# Designing a minibinder against an esterase

An exposed protein surface poses a mixed chemical problem. Its nonpolar side chains offer packing, but the backbone groups and charges between them are already well served by water, and a binder that covers them must supply partners in return. The target here is an esterase, and the site consists largely of loops beside a few strand residues.

Target sequence: MYSTETAIRVRYAETDRMGFCYYGNYAQYFEVARVEALRALGISYKMLEDEGILLPVVSFHIDYKSPAYYDDELIIKCDVRELPGVKITFDYKTFRDETLLNEASTTLVFVKSTDNKPMRIPNELLTKFTPYYN

Starting binder, a helical protein of 91 residues: GLSFEERLRMFSLAVAFKRLGPELAKKYPSPEFRALLESLAEAAKSIESITEDDVRIAYIAMSHLSPEDSDRVLDATDELEEKFKRELAAQ

The predicted pose of the binder on its target:
């Protein structure tokens, strides 16, 4: 399965009164992780936009296990669960060192920007994923 | 707001879900998916009532489907859209 890692440093502005990385920040961290995962395959969001393809998020799930704190280095492991089609699902695991801090997922749908119609991932893009799947 | 063309495409998609709904409800028996099908069946009553919320509901419904069923819904949508365009042009 296609898998990548992204490093994120928790900044002071991202912590709340409790000294924890505010829970809502993870939506942004996971966006960074999935954008970089696609870029590593030669798929940028800019390229998708130029080709008239949108990827709206239709679901986000997270299970918080332990907090992150200011100045933690987080490693976000990002897996593309299965070959994309009309949808693409990213699974995330966030680590500080070897400690699992959370598990999450986002599902996005391929949409043609000219008419907002759901579409399949173009075959040209799909073939970039196929080497990673049996 | 949605343009007329966007409403027509979304209306066609909602009608496709309504036509396939009984079969899809059996294959995907979650209460969540059933609620999506019910919302789309309501959206399928009038092209003029299609909203941005209906667009998002349709995207979520598509995300529940297997690749094969997604193709069936998209094919039905294309056929319905062409049909509705012809009907509107005949007026």

All structures and binding effects described here are computed predictions, not measurements.

At the start, the binder's third helix lies against the target's Pro56, Val58, Val86, Val111 and Pro118. Its first helix reaches target Asp115 and Asn116, and its fourth runs along Lys117 to Arg120. Every substitution is in the binder, and each mutant is compared with the parent sequence, the best design up to that point.

## Glycine in place of Ser63, asparagine in place of Pro67

This mutant ranks far better and becomes the parent sequence. Gly63 keeps serine's backbone hydrogen bond to target Lys87. Pro67 has no stable contact, whereas Asn67 hydrogen-bonds to the backbone of target Leu83. The binder also gains a backbone hydrogen bond from Leu65 to Lys87 and a salt bridge from Asp75 to target Arg120. Removing a side chain and a rigid ring may let this segment settle closer, but neither substitution can be credited alone.

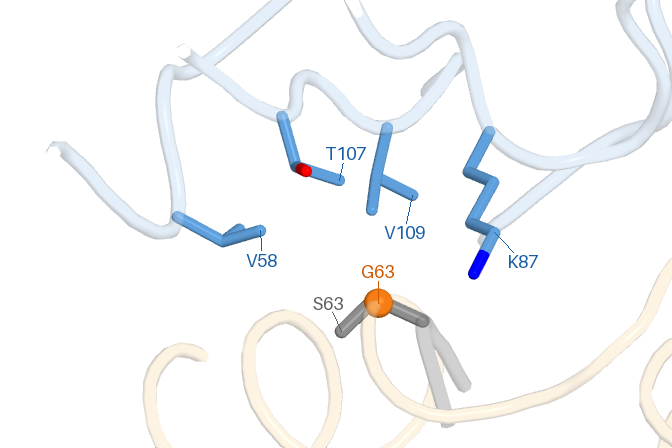
Glycine in place of Ser63 near target Val58, Lys87, Thr107 and Val109, with the old side chain gray, the new residue orange and the target's residues blue. Dashes in these pictures mark polar contacts in a single prediction; only those that persist from model to model count as bonds in the text.

## Phenylalanine in place of Leu74

The mutant is far inferior by the score. Leu74, in the fourth helix, nestles against the target's Val86, Pro118, Met119 and Arg120. With phenylalanine, the complex cannot be modelled reliably. A broad, rigid ring may be too much for this space.

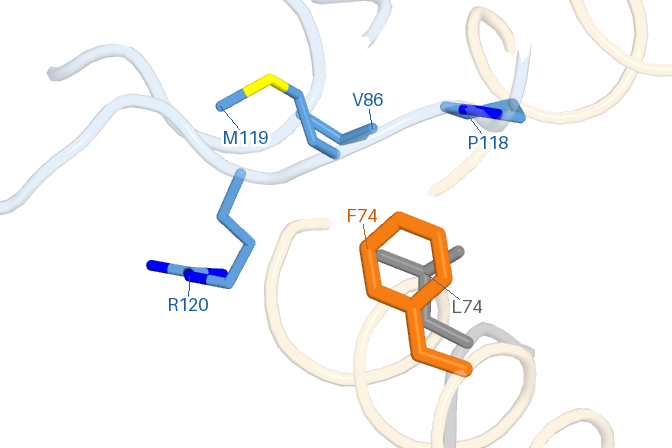
Phenylalanine in place of Leu74, with target Val86, Pro118, Met119 and Arg120.

## Glutamate in place of Leu65, serine in place of Asp75

Together these substitutions rank far worse, and no dependable binding arrangement emerges. In the parent sequence, the backbone of loop residue Leu65 bonds to target Lys87, and Asp75 pairs with target Arg120. Serine cannot form that salt bridge, and glutamate may unsettle the loop. Either or both could be responsible.

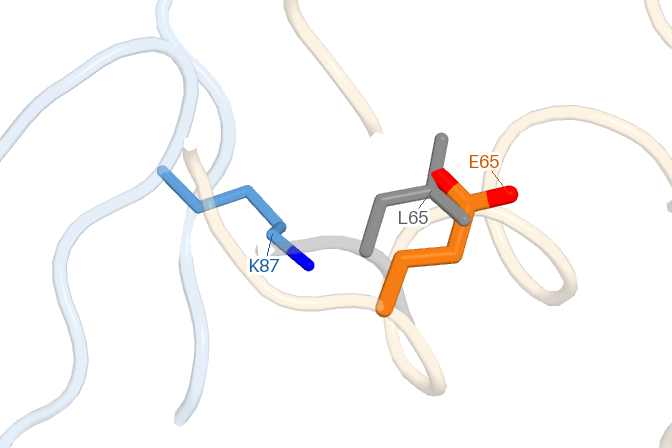
Glutamate in place of Leu65, with target Lys87.

## Leucine in place of Asp78

Leucine here ranks worse. Asp78, further along the fourth helix, forms a salt bridge with target Lys117, while Leu78 finds no lasting contact. The mutant apparently gives up a charge pair without gaining any packing.

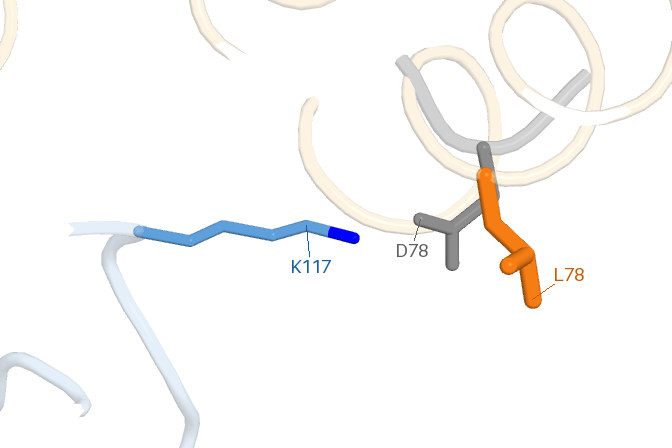
Leucine in place of Asp78, with target Lys117.

## Isoleucine in place of Leu74

By the score, this mutant is inferior. Ile74 still touches the target's Val86 and Met119 but loses leucine's contacts with Pro118 and Arg120. Isoleucine is the same size but branches nearer the backbone. Taken with phenylalanine, it suggests that this position selects for shape as well as hydrophobicity.

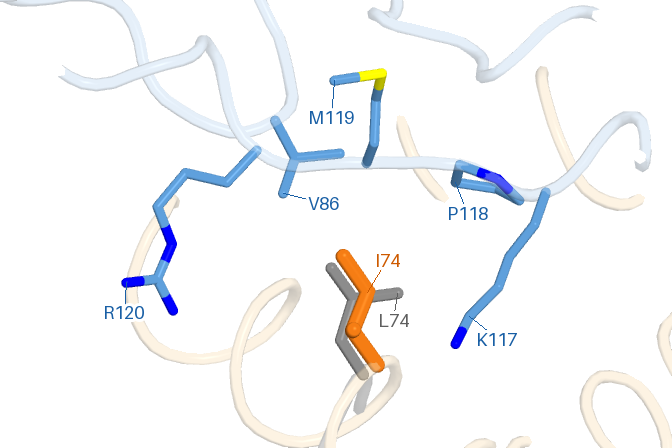
Isoleucine in place of Leu74, with target Val86 and Lys117 through Arg120.

## Glycine in place of Tyr59

The mutant ranks far worse, with no trustworthy model of the complex. Tyr59, in the third helix, rests against the target's Pro56, Val111, Asn116 and Pro118 and hydrogen-bonds to the Asn116 backbone. Glycine removes the packing and the bonding group together, and may also weaken the helix, so the cause remains ambiguous.

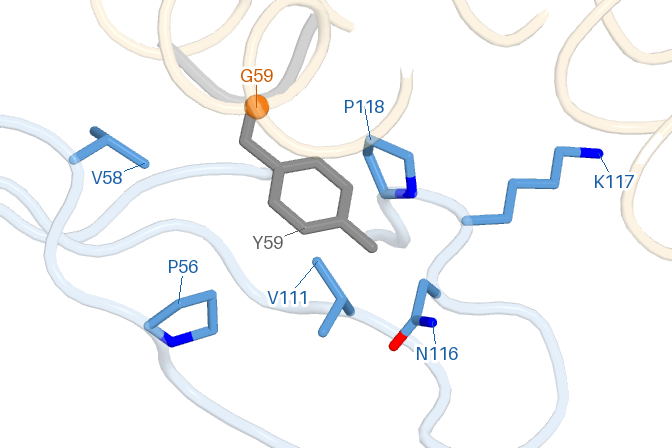
Glycine in place of Tyr59, with target Pro56, Val111, Asn116 and Pro118 among the residues drawn.

## Tryptophan in place of Asp78

Tryptophan is inferior to aspartate by the score. It only grazes target Lys117, and the salt bridge is gone. As with leucine, a nonpolar group seems a poor exchange for a carboxylate facing lysine.

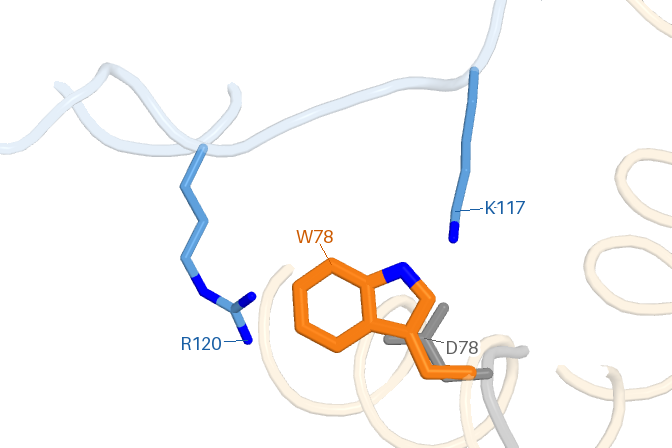
Tryptophan in place of Asp78, with target Lys117 and Arg120.

## Leucine in place of Asp71

This substitution ranks worse. Asp71, in the fourth helix, both lies against target Arg120 and forms a salt bridge with it. Leu71 keeps the packing and reaches target Val86, while binder Asn67 gains contact with target Gly85 and hydrogen bonds to the backbone of Val86 and Lys87. These additions apparently do not repay the lost charge pair.

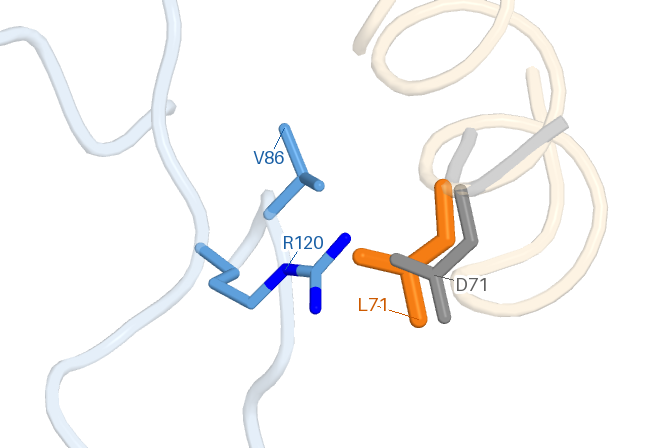
Leucine in place of Asp71, with target Val86 and Arg120.

## Serine in place of Glu6, leucine in place of Ile60

The double mutant is inferior by the score. Glu6, in the first helix, hydrogen-bonds to target Asn116, whereas the shorter serine only skims Thr114, Asp115 and Asn116. Leu60 contacts target Val58 as isoleucine does, and the extra Asn67 contacts reappear. The lost hydrogen bond may matter, but a poorer fit at position 60 cannot be excluded.

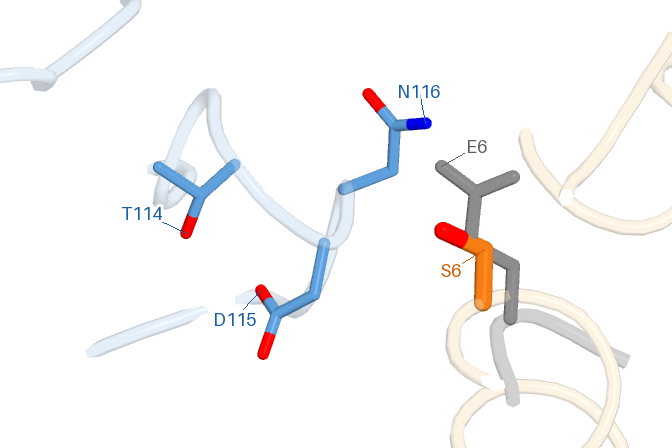
Serine in place of Glu6, with target Thr114, Asp115 and Asn116.

## Glutamate in place of Arg9

The charge reversal ranks better and enters the parent sequence. Arg9, in the first helix, packs and forms a salt bridge with target Asp115. Glu9 instead does both with target Lys117, although it sits close to the like charge of Asp115. The new pairing may outweigh that repulsion, but the contacts alone do not show why.

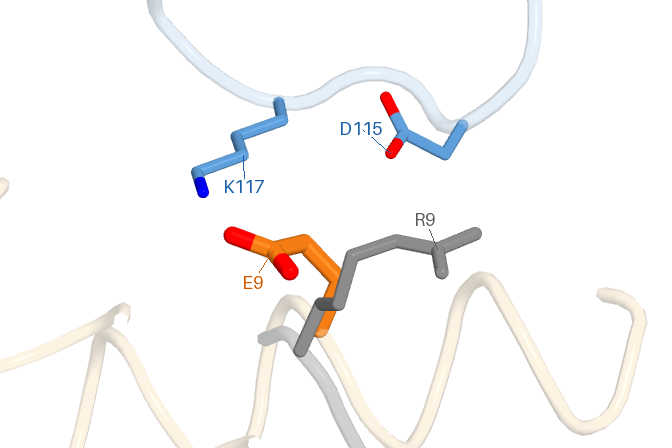
Glutamate in place of Arg9, with target Asp115 and Lys117.

## Phenylalanine in place of Tyr59, tryptophan in place of Asp78

This combination ranks far worse. Phe59 touches the same target residues as tyrosine but, lacking the hydroxyl, loses the hydrogen bond to the Asn116 backbone. Trp78 loses the Lys117 salt bridge and holds no other contact. Binder Met62 leaves target Val86, while Asn67 again makes its extra contacts. Tryptophan alone costs less in the earlier parent sequence, which implicates the hydroxyl without isolating it.

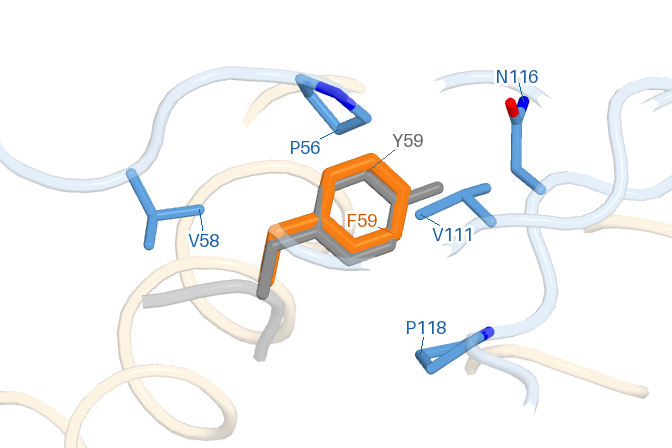
Phenylalanine in place of Tyr59, with target Pro56, Val58, Val111, Asn116 and Pro118.

## Glutamine in place of Tyr59

Glutamine is superior by the score and is carried forward. It gives up tyrosine's packing on target Pro56 and Asn116 but keeps Val111, Pro118 and the hydrogen bond to the Asn116 backbone. The ring thus seems dispensable when a slimmer side chain can make that bond.

The surroundings shift too. Binder Val55 now touches target Asn116, and Ile60 touches target Val58. The binder loses Glu6's hydrogen bond to Asn116, Glu9's salt bridge to Lys117 and Asp71's packing on Arg120, so the gain may reflect a broader reseating.

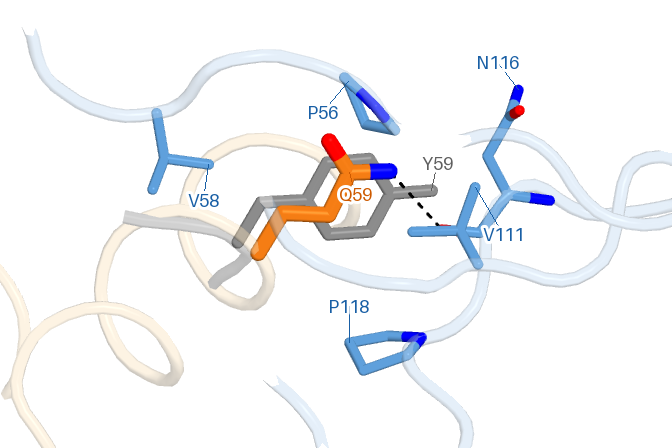
Glutamine in place of Tyr59, with target Pro56, Val58, Val111, Asn116 and Pro118.

## Valine in place of Gln59

With valine, the mutant ranks worse. It packs against the target's Val109, Val111 and Pro118, but its side chain cannot hydrogen-bond to Asn116. Binder Arg56 also loses its bond to the backbone of target Val57, although the extra Asn67 contacts return. Every variant at position 59 is consistent with a need for a polar tip that reaches the target backbone.

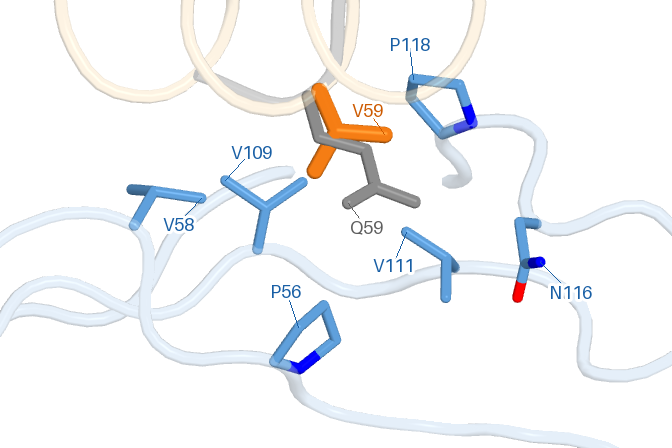
Valine in place of Gln59, with target Val109, Val111, Asn116 and Pro118 among the residues drawn.

## Tyrosine in place of Leu65

The score marks this mutant as inferior. The backbone hydrogen bond to target Lys87 survives, binder Glu6 loses its contact with target Asp115, and Asn67 gains its extra contacts. These changes do not clearly explain the result. Notably, the extra Asn67 contacts keep appearing in mutants that rank worse, so a richer set of contacts need not mean stronger predicted binding.

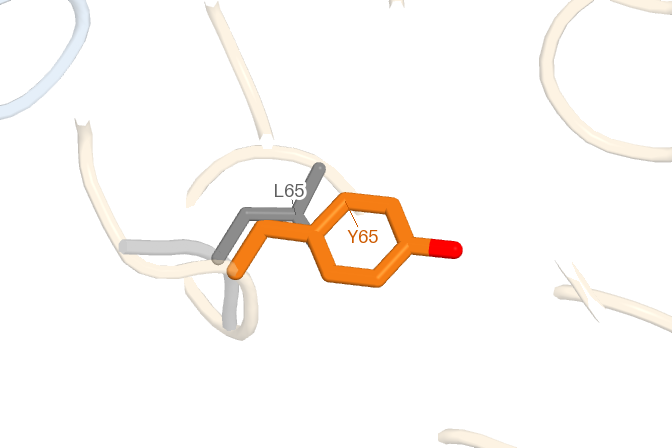
Tyrosine in place of Leu65, with no target residue near enough to be drawn.

## Alanine in place of Glu6, glutamate in place of Lys26

The mutant ranks about level with the parent sequence, which is retained. Glu6 lies against target Asp115, and alanine scarcely reaches it. Position 26, also in the first helix, has no persistent target contact with either residue. Neither side chain appears important in this background.

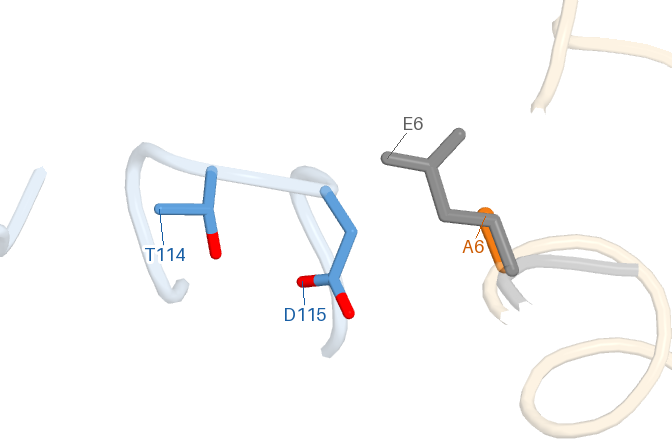
Alanine in place of Glu6, with target Thr114 and Asp115.

## Arginine in place of Glu9, glutamine in place of Thr77

The score is essentially unchanged, and the parent sequence stays. Arg9 replaces the like-charge approach to target Asp115 with a salt bridge and also packs on Lys117. Gln77, in the fourth helix, packs and hydrogen-bonds with Lys117, which threonine hardly reaches. Binder Glu81, however, loses its salt bridge to that lysine. Gains and losses may cancel, and glutamate's earlier advantage at position 9 may depend on context.

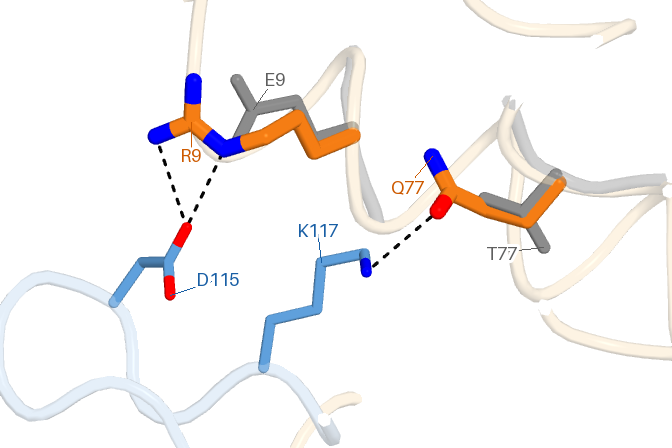
Arginine in place of Glu9 and glutamine in place of Thr77, with target Asp115 and Lys117.

## The resulting design and what the target favors

The best design carries Glu9, Gln59, Gly63 and Asn67. It ranks far better than the starting binder, and its interface is predicted with confidence.

Final sequence: GLSFEERLEMFSLAVAFKRLGPELAKKYPSPEFRALLESLAEAAKSIESITEDDVRIAQIAMGHLSNEDSDRVLDATDELEEKFKRELAAQ

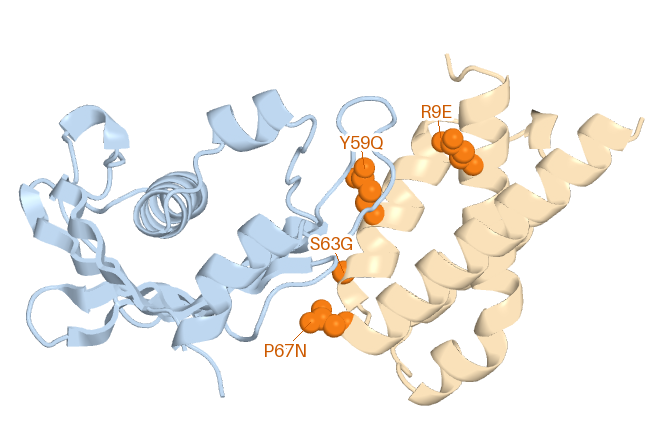
The final complex, with the target pale blue, the binder pale orange and the side chains that differ from the start as orange spheres.

The predictions favor a binder that satisfies the target's exposed backbone. Position 59 prefers a side chain that packs on target Val111 and Pro118 while hydrogen-bonding to Asn116, and glutamine does best among those tried. Gly63 and Asn67 are favored as a pair, with the binder backbone at 63 and 65 engaging target Lys87 and Asn67 reaching Leu83. Leucine is preferred at 65 and, for its apparent fit beside target Met119 and Arg120, at 74. Binder Leu13, Val55, Ile60 and Met62 supply further packing.

The predictions also favor acidic partners for the target's basic residues. Binder Asp71 and Asp75 pair with Arg120. Lys117 pairs with binder Asp78 in earlier designs and with Glu81 in the final one, while the preferred charge at position 9 is less certain. The changes to avoid are nonpolar residues at 71 and 78, phenylalanine or isoleucine at 74, and any side chain at 59 that cannot make the hydrogen bond.